A binder for this site on the capsid protein has to cover a chemically mixed surface. Its strands present nonpolar side chains beside backbone groups that want hydrogen bonds, while the surrounding loops combine aromatic, polar and charged residues. The problem is to bury the greasy parts without stranding the polar ones.

Target sequence: MARKYKKVYGSRRPLKTVKYSNETSNITSSFSITQGGQLNASLVTASSIQGIRKAKNFSLKILYAGSAPLMFVLVYVPQGQDVKAITRGTYTAPASLYEPNQNVIMSGYIVPNNSQAQTFRTRLARNLNSGDSIQIAICCAGASDTVTDANIGISLNYAITF

Starting binder: SNYKQEDYEIEGLTKEEAKKIIEDIIKIVKEKGIKFEIWPNPEVVFILVKIPGMPIFFSFSAEEPKSDKLVMHINIHIELN

Here is the predicted structure of the unmutated complex.
């Protein structure tokens, strides 16, 4: 018997260990969000370098002391695409609730606090081709809420290869 | 200003398992009279359970693009007196 099960053996024995570096992306900004509005920011910037960068083990730290609670989406953005709007719908039947966007890495609810940051973690990974990025989208949690001239600190720590 | 935060991740969920979890959360919060919000955004699914002093946020992500496996993220914010 000379047959070999390539998939089983190949996936269990990589040719060499890939070293990850730990990186941090920081944003400090003043901002406003109008009713129904959204802000986007790049946290893992696009690179023109050929090859795949694998980013994983995201730790997002947010310090925010505005007037209204927020929510965020950490999202993988393929080259040539934009961050989609976070839109509110009316809860009806839950059928569509089981098909989340394939590019969402994590999301969370931000409670205003002027002295303590909130931390959100995921072990999920995304492969970043040339021109791909990871971005954060932020909106008010309440449909009628706004934020005027508030400050936010955002820190994303992650492991990445080159 | 003082709070404790818990952050959990459950991997390897099928779509059927995620459906059951969402339905069970909704059933429990309705039975207990706990206020909640669900945002059935075709791009993102969130469930905010508004326990006074302890909001819990549930969300679901694909493990990888094109994967049929999901991860549930659970964020709990506990206000301290």
């Amino acid at each position: 018997m000379a047959r070999k099960y390539k998939k089983v053996y190949g996936s269990r024995r990589p040719l060499k260990t890939v070293k990850y570096s730990n990186e941090t992306s920081n944003i400090t900004s003043s901002f406003s969000i109008t009713q129904g509005g959204q802000l986007n920011a790049s946290l893992v910037t696009a690179s023109s370098i050929q090859g795949i960068r694998k980013a994983k083990n995201f730790s997002l730290k947010i310090l925010y002391a505005g007037s209204a609670p927020l929510m965020f989406v950490l999202v993988y953005v393929p080259q040539g695409q934009d961050v989609k709007a976070i839109t509110r719908g009316t809860y009806t039947a839950p059928a569509s609730l089981y098909e989340p966007n394939q590019n969402v890495i994590m999301s969370g609810y931000i409670v205003p606090n002027n002295s303590q940051a909130q931390t959100f973690r995921t072990r999920l990974a995304r492969n970043l081709n040339s021109g791909d990025s990871i971005q954060i989208a932020i909106c008010c949690a309440g449909a009628s809420d706004t934020v005027t001239d508030a400050n936010i600190g955002i820190s994303l720590n992650y492991a990445i290869t080159f | 200003s003082n709070y404790k935060q818990e952050d959990y991740e459950i991997e390897g969920l099928t779509k059927e398992e995620a459906k059951k979890i969402i339905e069970d959360i909704i059933k429990i919060v309705k039975e207990k009279g706990i206020k909640f919000e669900i945002w059935p955004n075709p791009e993102v699914v969130f469930i905010l359970v508004k326990i006074p002093g302890m909001p819990i946020f549930f969300s679901f992500s694909a493990e990888e693009p094109k994967s049929d496996k999901l991860v549930m993220h659970i964020n709990i914010h506990i206000e301290l007196n």

The binder is an 81-residue minibinder with a helix and five strands, and all mutations below are in the binder. Every structure and every effect on binding comes from computational prediction, not measurement. Each variant is built on and compared with the current lead, which at first is the starting binder.

## A62E

Binder A62, on strand 4, rests against target Q102 and hydrogen-bonds to target R126 through its backbone. The A62E variant's predicted engagement with the target fades, so the mutation is dropped. E62 keeps the R126 bond, touches target N101 and bonds to the backbone of Q102, but binder D7 and N41 lose hydrogen bonds. An acid may be poorly suited to a target loop that already carries E99.

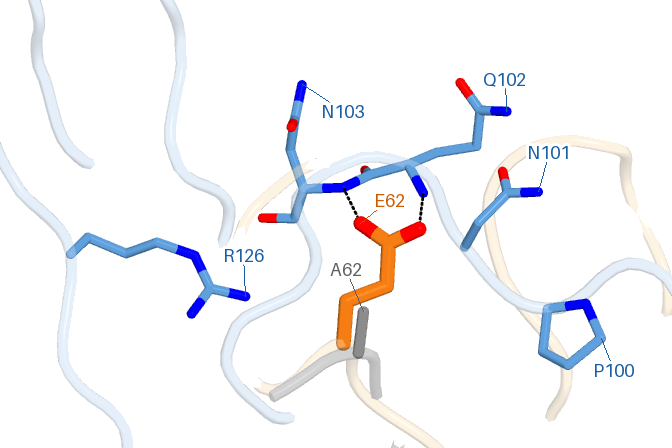
A62E near target N101, Q102 and R126, with the old side chain in gray, the new one in orange and target residues in blue. In every panel, a dashed line is a polar contact in that particular model; only those that persist from model to model count as bonds in the text.

## S1H

Binder S1, at the N-terminus, makes a backbone hydrogen bond to target N113. Taken alone, the S1H variant is predicted to bind less tightly than the current lead. H1 only grazes target N113, S115 and Q116, and the bond is gone. The larger ring may keep the terminus from settling against this loop.

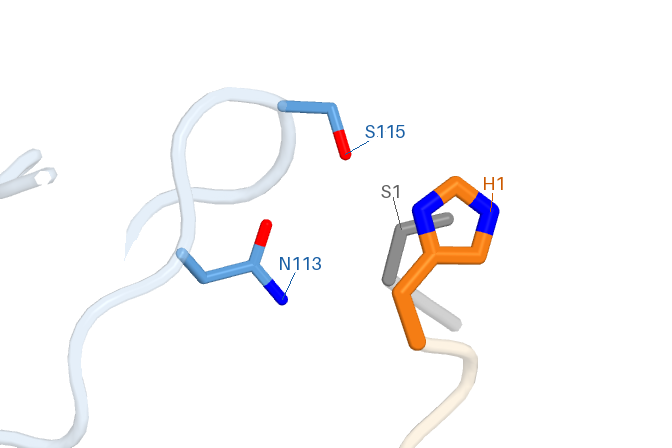
S1H beside target N113 and S115.

## H73Q

Binder H73, on strand 5, lies against target M106 and hydrogen-bonds to the backbone of I105. The predicted outcome of H73Q is a loss of binding. Q73 still touches M106 but bonds to target T122 instead, and binder D7 loses its bond to the backbone of target R121. The flexible amide seems a poorer fit for this strand edge than the ring.

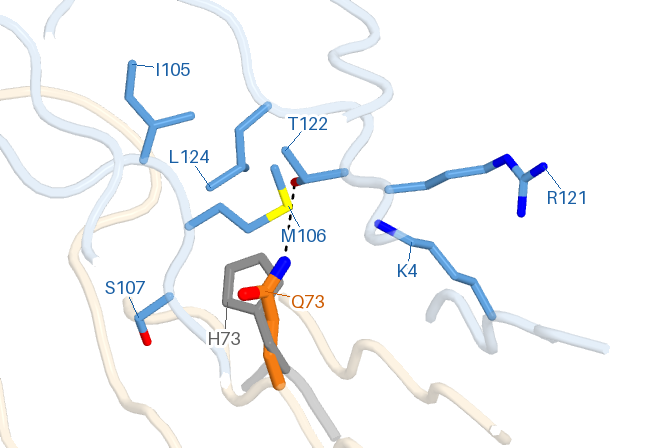
H73Q among target I105, M106 and T122.

## S61F

Binder S61, on strand 4, hydrogen-bonds to the backbone of target I105. The complex bearing S61F is predicted to be tighter, and this variant becomes the current lead. F61 gives up the bond and nestles against target V104, I105, M106 and L124. Covering this nonpolar patch is probably worth more than the serine's polar contact.

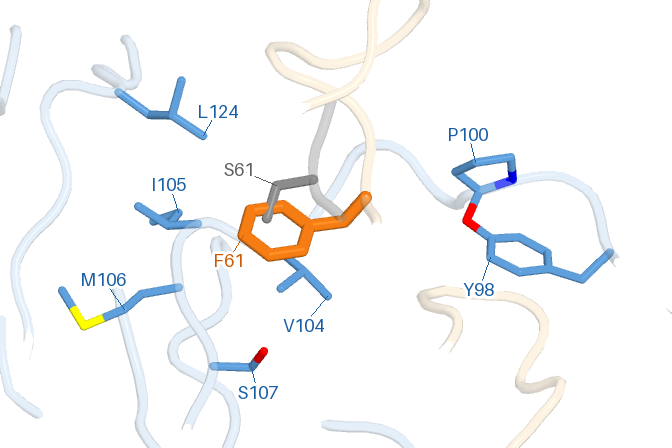
S61F at target V104, I105, M106 and L124.

## Q5D

Binder Q5, on strand 1, lies along target Q118 and hydrogen-bonds to the backbone of T119. The Q5D variant's predicted engagement with the target fades sharply. The model cannot place this binder reliably, so there are no new contacts to read. Aspartate is shorter, is charged and has no side-chain donor, any of which could disrupt this edge.

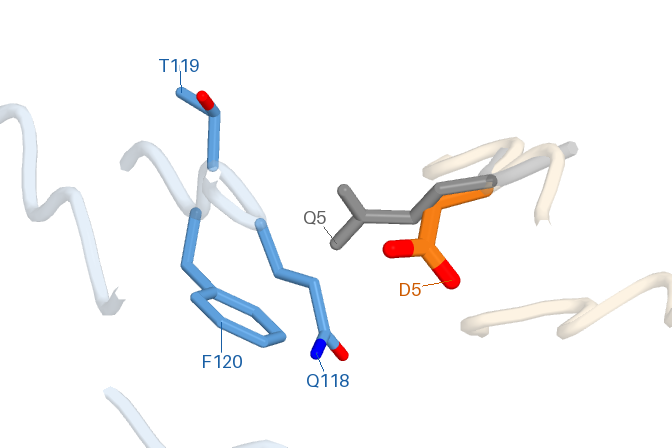
Q5D laid onto the earlier design's pose, beside target Q118, T119 and F120.

## I22P/E37P/P40D/F61I

Binder I22, in the helix, touches target L97. On strand 2, E37 grazes target A141 and P40 grazes G89 and S96, while F61 covers the nonpolar patch. This variant is predicted to bind far less tightly than the current lead, and the model finds no dependable arrangement for the complex. Prolines in a helix and a strand could damage the fold, and isoleucine may fill the patch poorly, but the causes cannot be separated.

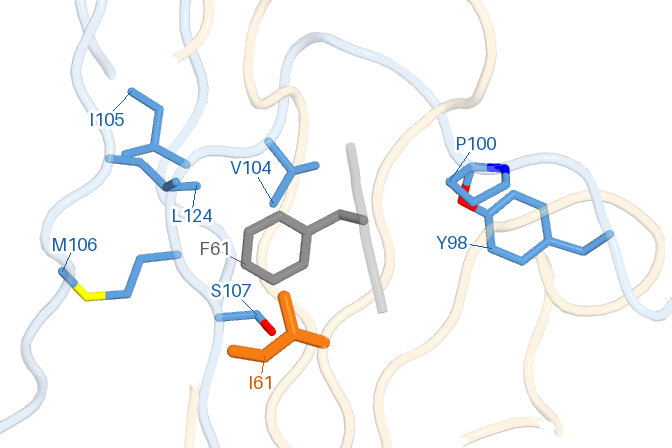
F61I laid onto the earlier design's pose, near target V104, I105, M106 and L124.

## V45F

Binder V45, on strand 3, contacts target Y98. The predicted outcome of V45F is no real change in binding, and valine stays. F45 leans on target L97 instead, apparently trading one nonpolar contact for a comparable one.

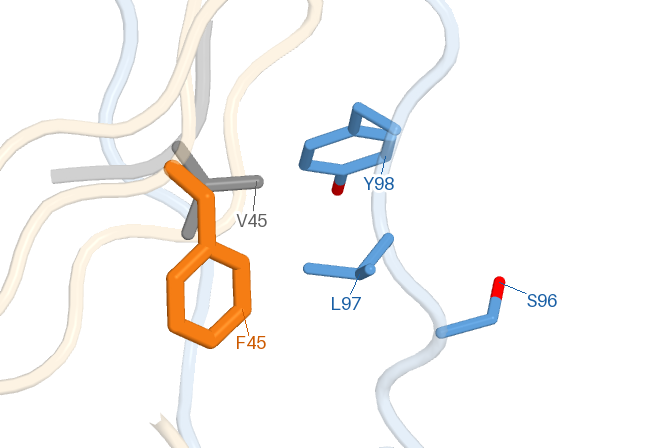
V45F beside target L97 and Y98.

## W39Y/E43D/E63F/E64H

Binder W39, on strand 2, contacts target M71 and R88. In the binder's loops, E43 forms a salt bridge with target K84 and touches N101, E63 meets L124 and bonds to R126 through its backbone, and E64 brushes Q102 and R126. The modelled complex with these mutations is likely looser than with the current lead.

Y39 adds a bond to the backbone of target A141, D43 bonds to N101 and Q102, F63 extends to I105 and A125, and H64 stays peripheral. The K84 salt bridge is lost, which may outweigh these additions, though no single mutation can be blamed.

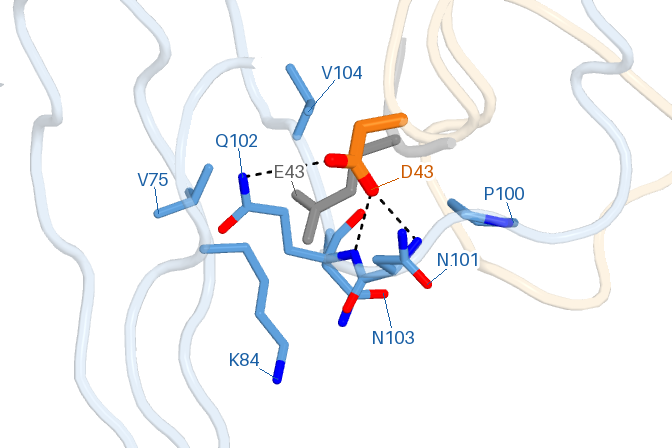
E43D near target K84, N101 and Q102.

## F61M

Binder F61 sits against target V104, I105, M106 and L124. The F61M variant's predicted engagement with the target weakens. M61 reaches the same residues, so the contacts alone do not explain the loss. A rigid, flat ring may fill the patch better than a flexible chain.

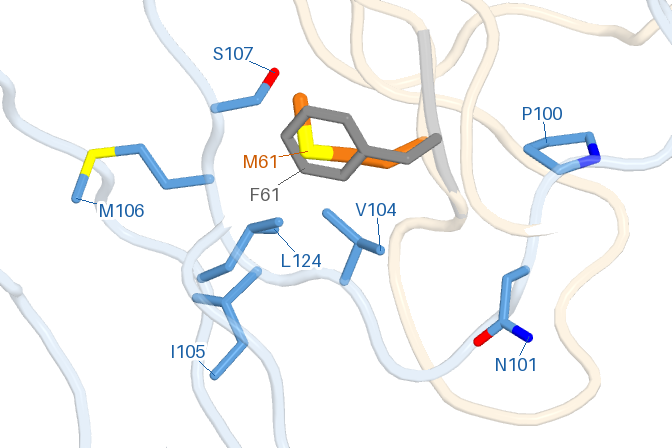
F61M against target V104, I105, M106 and L124.

## K15R

Binder K15, in the helix, makes only glancing contact with target E99 in the current lead. Taken alone, the K15R variant is expected to bind about as tightly, and lysine stays. R15 bonds to the backbone of target L97 and lies along L97, Y98 and P100. These extra contacts may only offset the cost of ordering a long side chain.

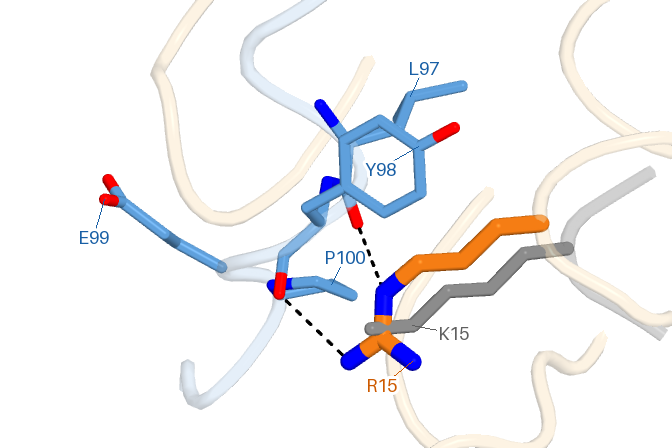
K15R along target L97, Y98, E99 and P100.

## A62K

Binder A62 rests against target Q102. The predicted outcome of A62K is a gain in binding, and the mutation joins S61F in the current lead. K62 lies against target P100, while binder P42 now touches N101 and binder E43 bonds to Q102. A positive charge near target E99 would fit both this gain and the earlier loss with glutamate. However, no salt bridge appears, and glutamate was tried without F61.

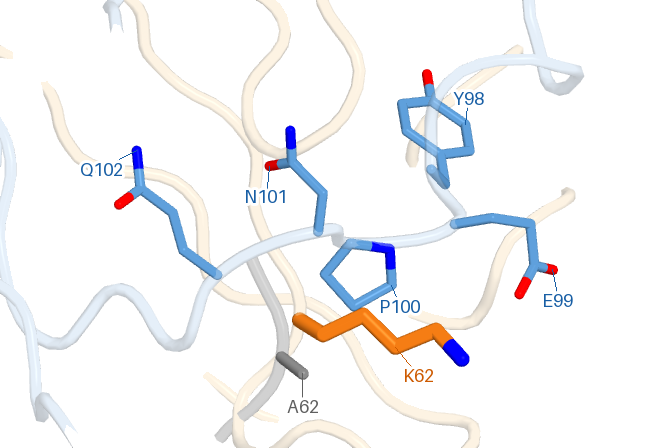
A62K beside target E99, P100 and Q102.

## W39F

Binder W39 now leans on target R88. The complex bearing W39F is predicted to be about as tight as with the current lead, so tryptophan stays. F39 contacts target M71, R88 and A141, suggesting that a smaller aromatic ring serves equally well here.

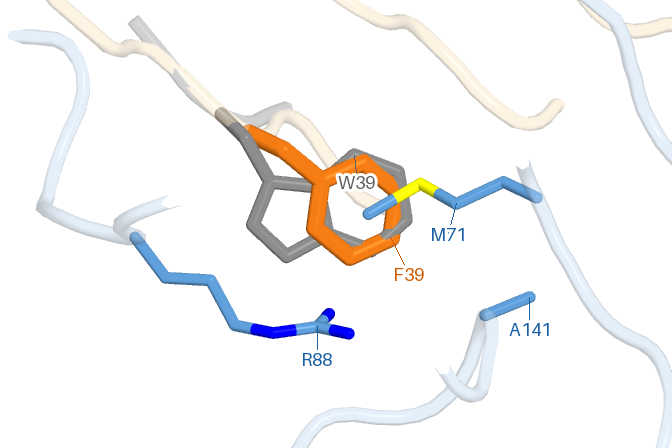
W39F among target M71, R88 and A141.

## K15I/E23F/V44T/P65G

In the binder's helix, K15 touches target Y98 and E23 has no lasting target contact. V44 on strand 3 meets target V104, and P65 in a loop meets N103. This variant's predicted engagement with the target drops steeply.

I15, T44 and G65 only skim target L97, V104 and Q102 respectively, and F23 finds no steady partner. Binder D7 also loses its bond to target R121. Packing weakened in several places probably adds up, but each mutation's share is unknown.

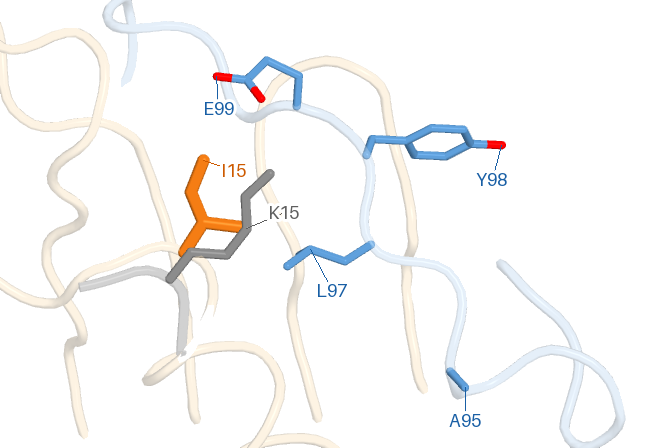
K15I near target L97, Y98 and E99.

## D7N/P40G/L70F/H77F

Binder D7, on strand 1, bonds to the backbone of target R121, and P40 lies against G89, T90 and Y91. On strand 5, L70 touches target Y98, while H77 bonds to the backbone of Y109 and contacts Y109, V111 and Q118. This variant is predicted to bind more tightly than the current lead, and all four mutations are carried forward.

N7 bonds to the backbone of target T119, and G40 pairs backbone to backbone with G89, using an NH that proline lacks. F70 meets target L97, and F77 trades the histidine's bond for a wider nonpolar contact that includes F120. The binder's N-terminus also gains bonds to target N113 and S115. Better backbone pairing and burial are both plausible reasons, but no mutation is tested alone.

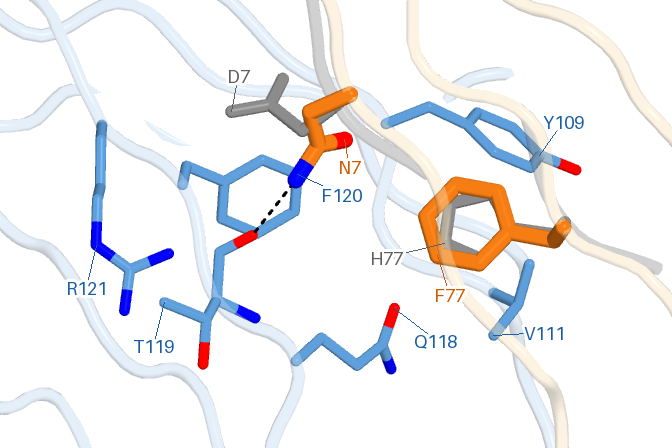
H77F and D7N near target Y109, V111, Q118, T119, F120 and R121.

## N41M

Binder N41, on strand 2, lightly brushes target T87 and S96. The predicted outcome of N41M is essentially unchanged binding, and asparagine stays. M41 reaches target I86 and Y98, but binder E63 loses contact with L124, so the gain and loss may cancel.

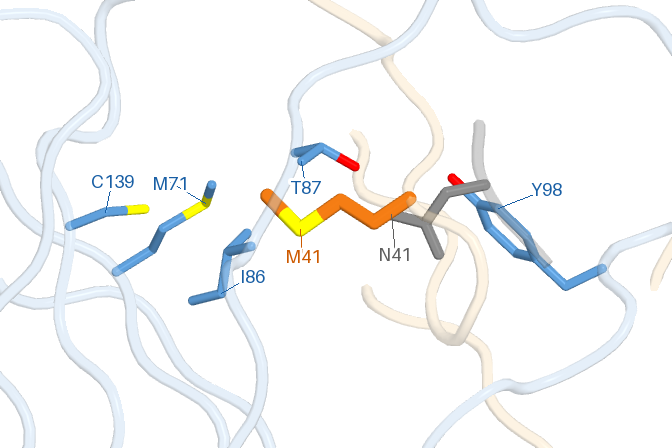
N41M near target I86, T87 and Y98.

## F61M in the updated background

Binder F61 now contacts target V104, I105 and M106. The modelled complex bearing F61M is likely looser than with the current lead. M61 touches these residues and L124 too, but binder K62, P65 and H73 lose their contacts with target P100, N103 and M106. A second loss with methionine suggests that the ring's shape matters, perhaps also in positioning its neighbours.

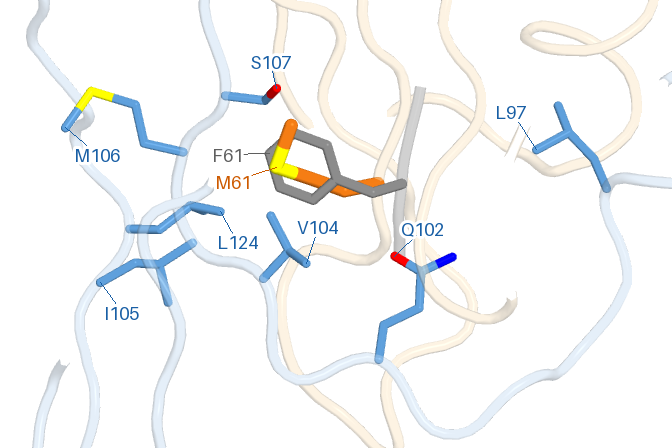
F61M among target V104, I105, M106 and L124.

## Q5R/E9H/P55I/F60N

Binder Q5 touches target Q118 and bonds to the backbone of T119. Further along strand 1, E9 bonds to target T122 and the backbone of R123, and forms a salt bridge with R123. P55, in a loop, rests on target Y109, and F60 on strand 4 grazes L97. This variant's predicted engagement with the target falls off sharply.

R5 keeps the Q118 contact but bonds to target N114 instead of T119, and H9 bonds only to the backbone of R121. I55 still meets Y109, while N60 has no lasting partner. Breaking up strand 1's polar network is a likely contributor, though the mutations are not separated.

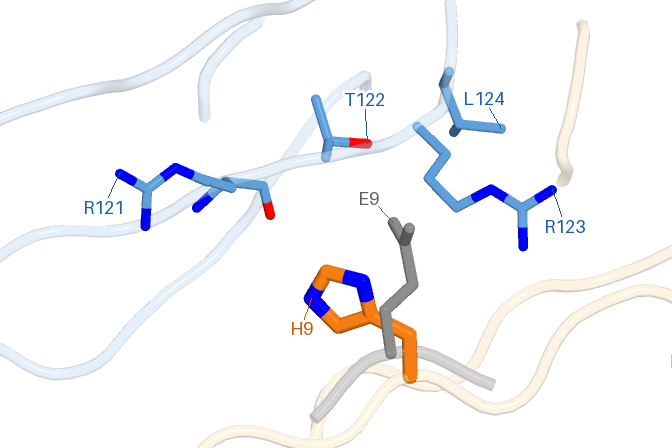
E9H beside target R121, T122 and R123.

## What this target wants

The best design overall carries D7N/P40G/S61F/A62K/L70F/H77F. It is predicted to bind far better than the starting binder, with a confidently modelled interface.

Final binder: SNYKQENYEIEGLTKEEAKKIIEDIIKIVKEKGIKFEIWGNPEVVFILVKIPGMPIFFSFFKEEPKSDKFVMHINIFIELN

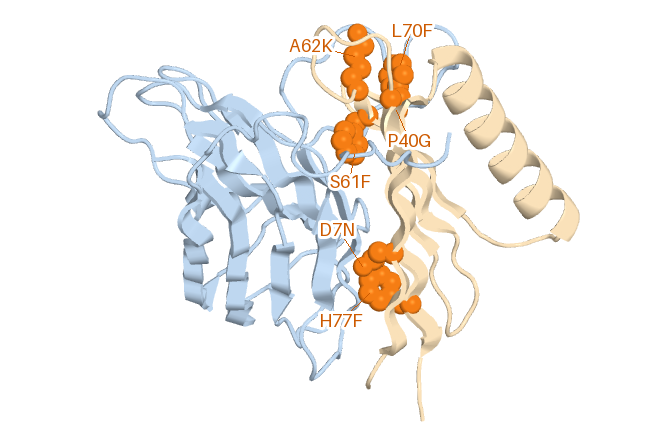
The final complex, with the target in pale blue, the binder in pale orange and side chains that differ from the start as orange spheres.

The predictions favor an aromatic ring at binder position 61, over target V104, I105 and M106, where phenylalanine beats both serine and methionine. Next to it, they favor lysine at 62 against target P100 and histidine at 73 beside M106. Binder F46, F57 and F77 extend the nonpolar cover across target M71, V73, Y109, V111 and F120.

Along strand 1, the favored pattern is polar: Q5 and N7 bond to the backbone of target T119, and E9 and E11 pair with R123. Binder G40 supplies backbone pairing with target G89, and F70 covers L97, although N7, G40, F70 and F77 are supported only as a set. Positions 15, 39, 41 and 45 tolerate the single mutations tried there, with no predicted gain from new contacts.

The predictions argue against aspartate at 5, glutamate at 62, histidine at 1 and glutamine at 73. Less directly, they warn against putting prolines into the helix or strands, thinning several packing contacts at once, and giving up the salt bridge between binder E9 and target R123.